Q: An arginine stands out in the largely hydrophobic site on this target, an alpha/beta hydrolase from Streptomyces. How does the minibinder meet it?

Target sequence: MVVAHSLGTVVAYEALCAERRHRDLTLVTLGSPLGIRNLVLDRLDPAPLSGRARWPGAVRAWTNVADGSDVVALVPELAPAFGEAVRDVRVHNGTHAHDARPYLTAAETGRAIAEALGMPGA

Starting binder: QNFLIIRIEREPDGAYVSVPVDDASKDVFLPAGSTRVEPVSDDVSVSIDRGVVVIFIGDDPVITIPA

The two are predicted to dock like this:
Amino acid sequence: MVVAHSLGTVVAYEALCAERRHRDLTLVTLGSPLGIRNLVLDRLDPAPLSGRARWPGAVRAWTNVADGSDVVALVPELAPAFGEAVRDVRVHNGTHAHDARPYLTAAETGRAIAEALGMPGA
Amino acid sequence: QNFLIIRIEREPDGAYVSVPVDDASKDVFLPAGSTRVEPVSDDVSVSIDRGVVVIFIGDDPVITIPA
Repeated sequence: MVVAHSLGTVVAYEALCAERRHRDLTLVTLGSPLGIRNLVLDRLDPAPLSGRARWPGAVRAWTNVADGSDVVALVPELAPAFGEAVRDVRVHNGTHAHDARPYLTAAETGRAIAEALGMPGA
Repeated sequence: QNFLIIRIEREPDGAYVSVPVDDASKDVFLPAGSTRVEPVSDDVSVSIDRGVVVIFIGDDPVITIPA
């Protein structure tokens, strides 16, 4: 599985679109700018077609985690641009809404990691 | 401009943790029966003890993978 935060989500998305050897990876994106039109979404490689971004072929499951106060996650829901199979999840990180640490320690993130690794939720 | 990408795989014989560094990746394998702490990158380290894997950013535990 792959966990990525902030601009790391752009790097991970493009790498997973180019990946030829894996087809069953789980992706978890945290505080992602991927949905921001013109600045990020429309500049991705591969580029979106008619506002629809390519689903990364290496990915079997994608959970996107966003705090509504995170200014980097300006478009907190990715399913509209990347496909209905994206599981968009909202969290509340407190005063450091974009920081990696509260995102990583959020219960929702922990569940997505446990599911991806084939582990019971306790 | 620091950003985080962590790859994690769990196998019966241990855990695999990978972090990109420049144009490559730093890869660490942690055998299930071992007790160790390994650096993965400047900011990321990983421990295993009795099957429990913990990933750190600096000194902060951020991901715990139970046995």

A: All structures and effects here are computed predictions, unconfirmed by experiment. That arginine, target R101, forms a salt bridge with binder D60. The binder's first strand pairs with the target's through backbone hydrogen bonds from binder L4, I6 and I8. Binder F3 and I5 rest on the target helix around G8, while binder I57, V62, I63 and I65 cover target R101, L104, I113 and L117. This design begins as the current lead.

Q: What does D60H+I63N+I65L do to the binder?

A: It is predicted to diminish binding sharply. The salt bridge disappears, polar N63 leaves target L104, and L65 trades target L117 for R111 and M119 as the pose shifts. The three effects cannot be separated.

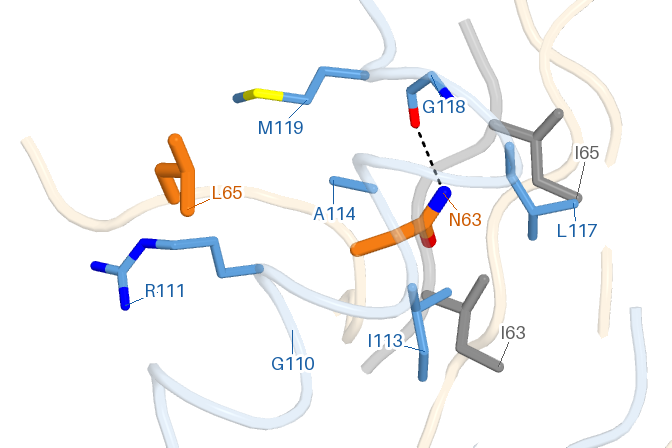
I63N and I65L near target I113, L117 and M119, with the old binder overlaid on the new pose, old side chains gray, new ones orange and target residues blue. The close-ups each come from a single predicted structure, whose polar contacts are dashed; the text follows the consensus of the predictions, so the two can differ.

Q: And V62R?

A: Predicted binding falls steeply, and the binder has no reliable placement. Valine lies against target R101 and L104, so a long, positive side chain may crowd that spot and repel the arginine.

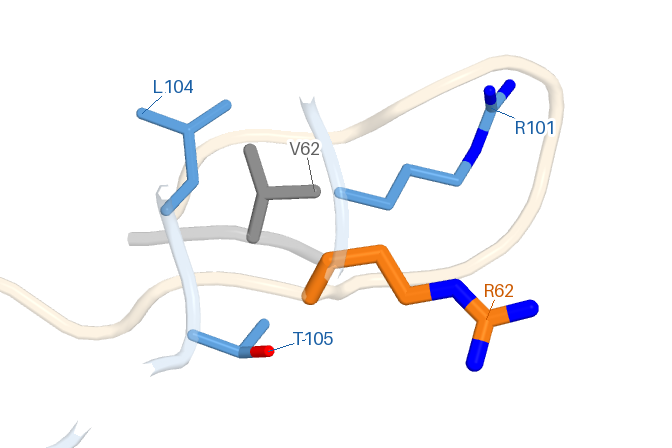
V62R overlaid on the earlier pose, with target R101, L104 and T105.

Q: What about I63V?

A: This mutation is predicted to diminish binding greatly, leaving the pose uncertain. Isoleucine touches both target L104 and I113, and valine, one carbon shorter, may not span them.

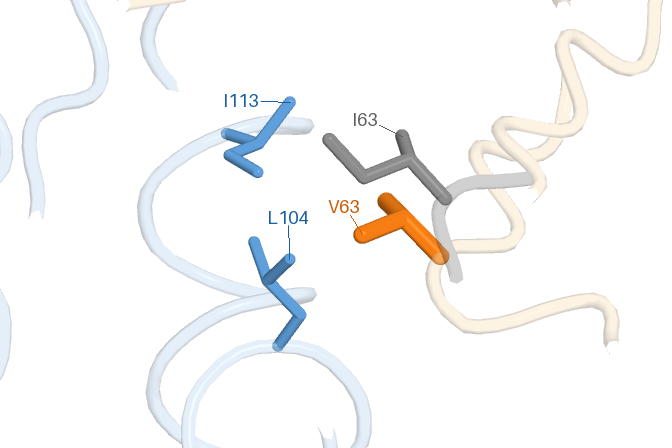
I63V with target L104 and I113.

Q: How does F3L+I8L+R10E fare?

A: The prediction is much weaker binding, with no dependable structure. It alters the binder's contacts with target L7, G8, V11 and L117 and reverses a charge, so the cause is unresolved.

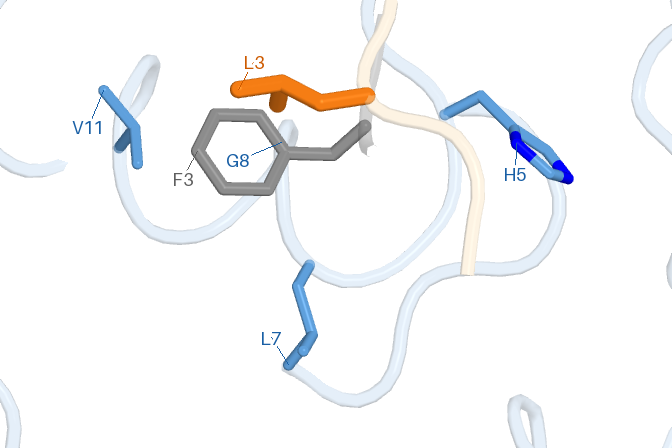
F3L with target L7, G8 and V11.

Q: And F3W+L4R+P61I?

A: Together they are expected to diminish binding severely. The design enlarges the ring on the target helix, charges a residue that pairs with target H5, and removes a proline near target T105. Without a trustworthy pose, none can be singled out.

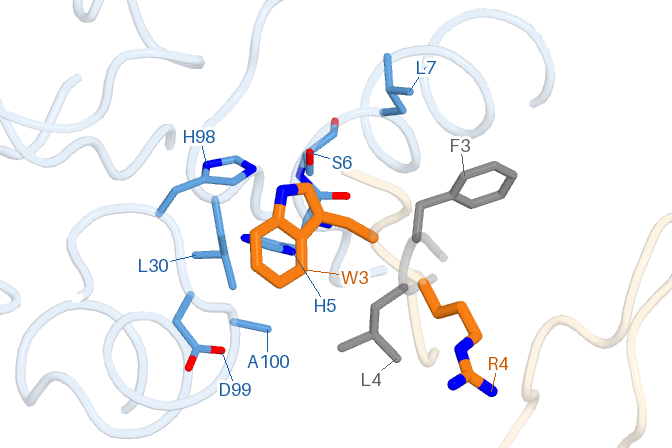
F3W and L4R overlaid on the earlier pose, with target H5, L7 and A100.

Q: What happens with D60V?

A: It is predicted to diminish binding. Valine still touches target R101 but cannot form the salt bridge, suggesting that negative charge helps here.

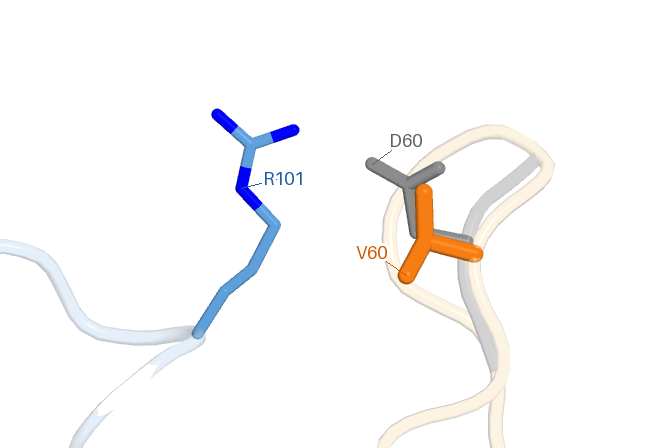
D60V with target R101.

Q: And I65M?

A: Modelled binding drops heavily, and no clear pose emerges. Isoleucine sits against target L117; flexible, unbranched methionine may support that contact or the binder's strand less well.

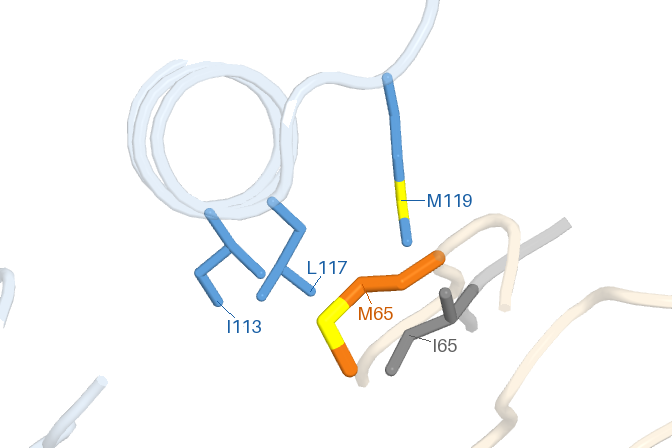
I65M with target I113, L117 and M119.

Q: What about Q1R+L4M+I8E?

A: A large loss of binding is predicted, with the complex poorly defined. Binder Q1 only grazes the target, while L4 and I8 belong to the paired strand. Placing glutamate beside hydrophobic target L117 is a plausible cause, though not isolated.

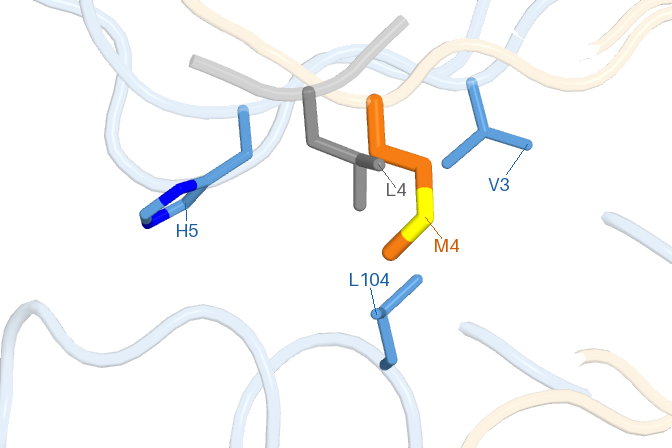
L4M overlaid on the earlier pose, with target V3, H5 and L104.

Q: And P61Y?

A: Tyrosine is predicted to diminish binding drastically, with no settled pose. The proline only brushes target T105, so contacts explain little. It may shape the backbone between binder D60 and V62.

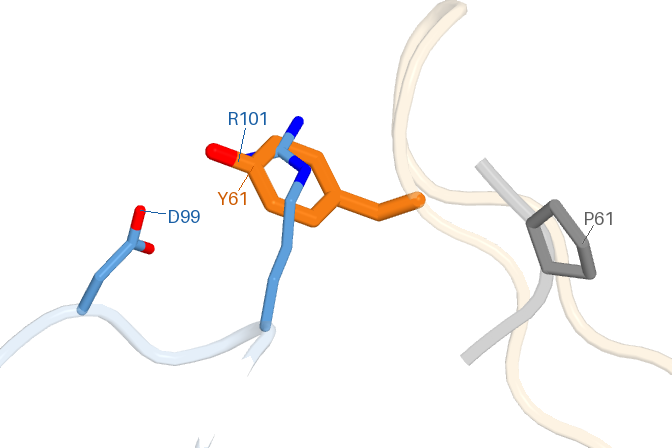
P61Y overlaid on the earlier pose, with target D99 and R101.

Q: What does A15M do?

A: It is predicted to boost binding and becomes the current lead. Neither alanine nor methionine touches the target consistently here. However, binder R10 gains a hydrogen bond to the target L117 backbone and contact with target M119, so the benefit may be indirect.

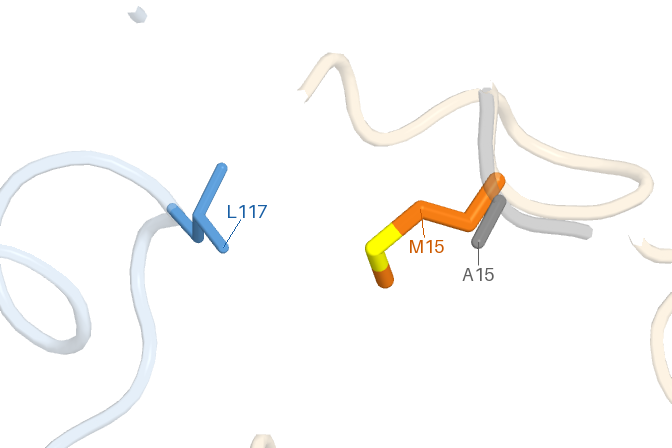
A15M with target L117.

Q: How about I6L+R10K+I63F on that lead?

A: Computed binding is far weaker, and the placement is unreliable. Lysine may not reproduce arginine's hydrogen bond, phenylalanine may crowd target L104 and I113, and leucine could disturb the pairing with target V3. Their shares are unknown.

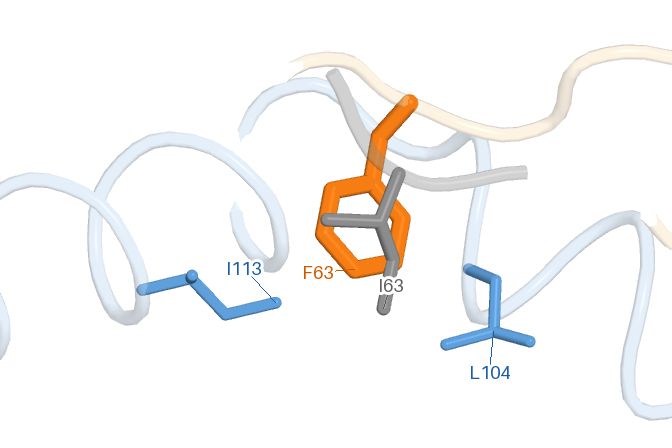
I63F with target L104 and I113.

Q: And I8L+Y16N+V54S?

A: This design is predicted to boost binding and takes over as the current lead. Binder L8 keeps its backbone bond to target M1 and its contact with L117, and now also lies against M1. Binder L4 gains contact with target H5, and binder M15 with target L117. Positions 16 and 54 make no lasting target contact before or after. Closer hydrophobic packing may explain the gain, but no mutation earns credit alone.

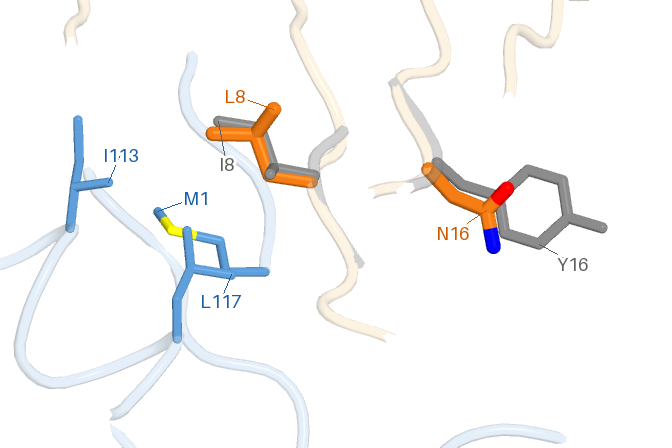
I8L and Y16N with target M1, I113 and L117.

Q: What about P20I?

A: A boost in binding is predicted, so it joins the current lead. Neither residue contacts the target steadily, and binder D60 loses its packing against target R101 while keeping the salt bridge. The contacts do not explain the gain, though isoleucine generally suits a strand better than proline.

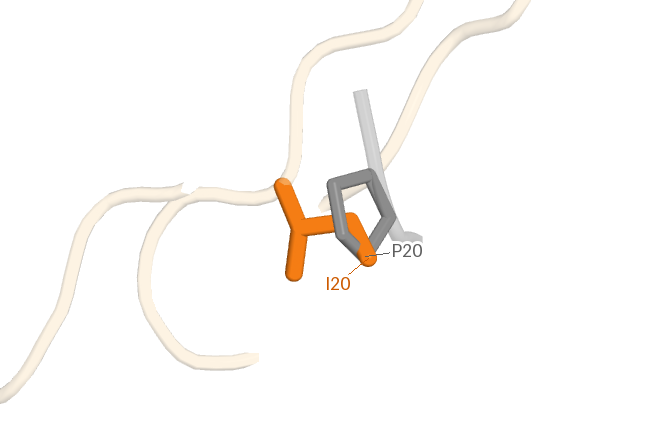
P20I, with no target residue close enough to be drawn.

Q: And L8S+R10L+D60Q?

A: The combination is predicted to diminish binding greatly. Serine keeps the backbone bond but loses the packing on target M1 and L117. Leucine gives up R10's hold on the target, which in the current lead runs from L117 to P120, and glutamine loses the salt bridge. A new salt bridge between binder R7 and target E19 apparently cannot compensate.

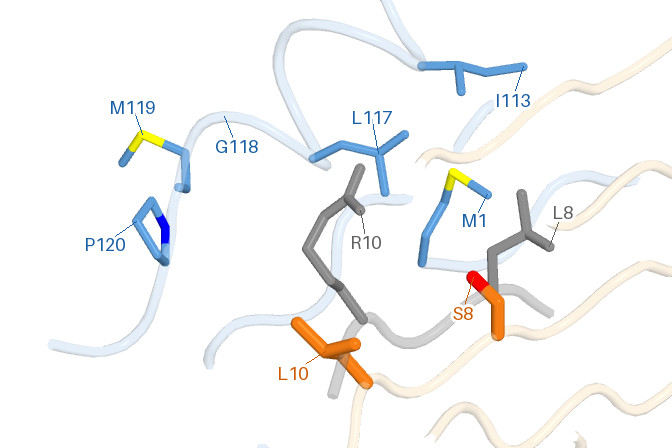
L8S and R10L with target M1 and L117 through P120.

Q: What does D60E do?

A: Predicted binding is essentially unchanged, and the current lead keeps aspartate. Glutamate only skims target R101 and T105, without the salt bridge. Given the loss with valine, nearby negative charge may matter more than the exact pairing.

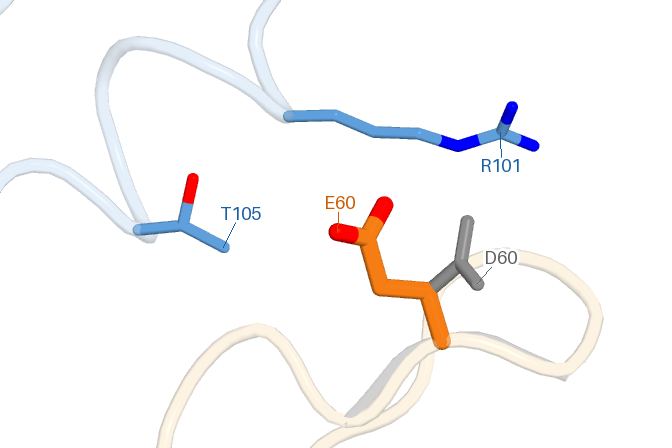
D60E with target R101 and T105.

Q: And I5G?

A: Glycine is expected to diminish binding strongly. It loses isoleucine's contacts with target G8 and V11 and scarcely reaches V3 and A4, while binder R10 loses its hold on target G118, M119 and P120. Glycine probably leaves a gap and loosens the strand.

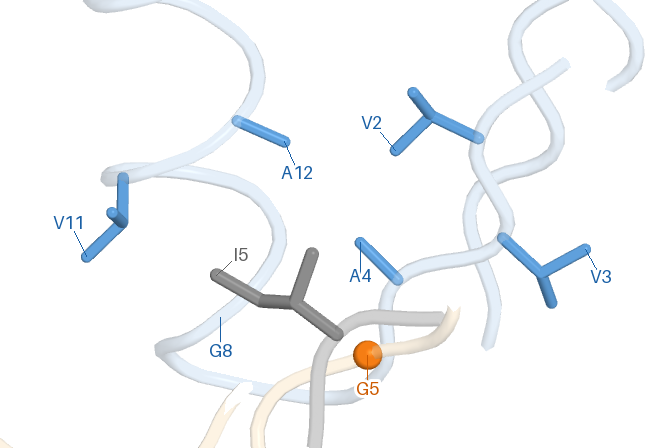
I5G with target A4, G8 and V11.

Q: What about F3Q?

A: Little change in binding is predicted, and the current lead keeps phenylalanine. Glutamine retains contact with target G8 but loses L7, suggesting the aromatic ring is dispensable in this design.

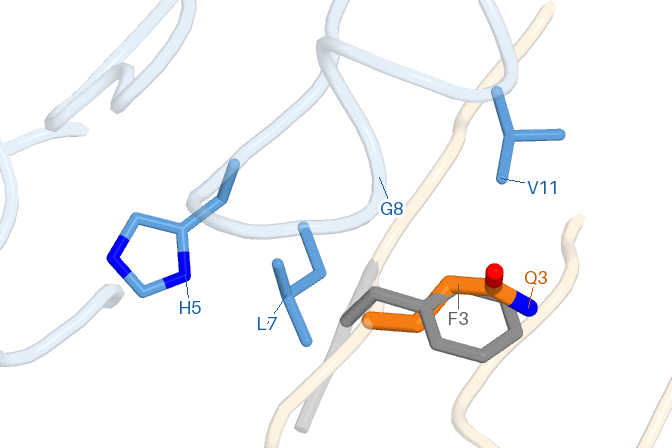
F3Q with target L7, G8 and V11.

Q: Which design comes out best overall?

A: The one carrying I8L+A15M+Y16N+P20I+V54S. It is predicted to bind much more strongly than the start, with a confidently modelled interface that includes another salt bridge to target R101, from binder D43.

Its sequence: QNFLIIRLEREPDGMNVSVIVDDASKDVFLPAGSTRVEPVSDDVSVSIDRGVVSIFIGDDPVITIPA

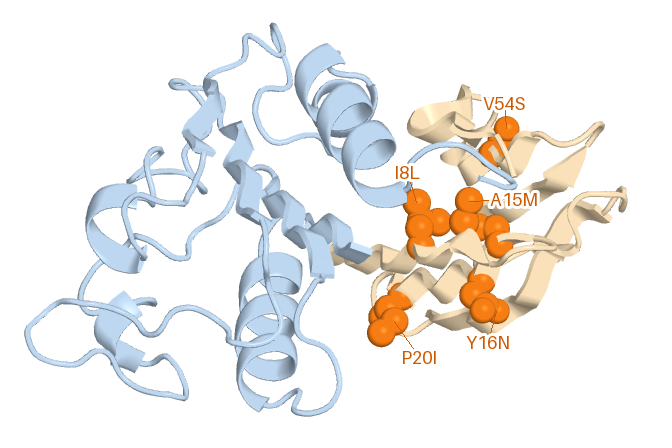
The final complex, target pale blue and binder pale orange, with side chains that differ from the start as orange spheres.

Q: What does this target want from a binder?

A: The predictions favor a strand paired with target M1, V3 and H5, flanked by well-fitted hydrophobic side chains. Binder I5 covers target G8 and V11, and leucine at binder position 8 meets target M1 and L117. Binder V62, I63 and I65 line the target surface from R101 to L117, where even conservative replacements at 63 and 65 are costly.

They also favor an acidic residue at binder position 60 near target R101, and keeping P61. Binder R10 bonds to the backbone of target L117 and G118, though it is never mutated alone. Position 3 tolerates glutamine, and M15 and I20 help despite little direct contact. They disfavor glycine at 5, arginine at 62 and losing the negative charge at 60.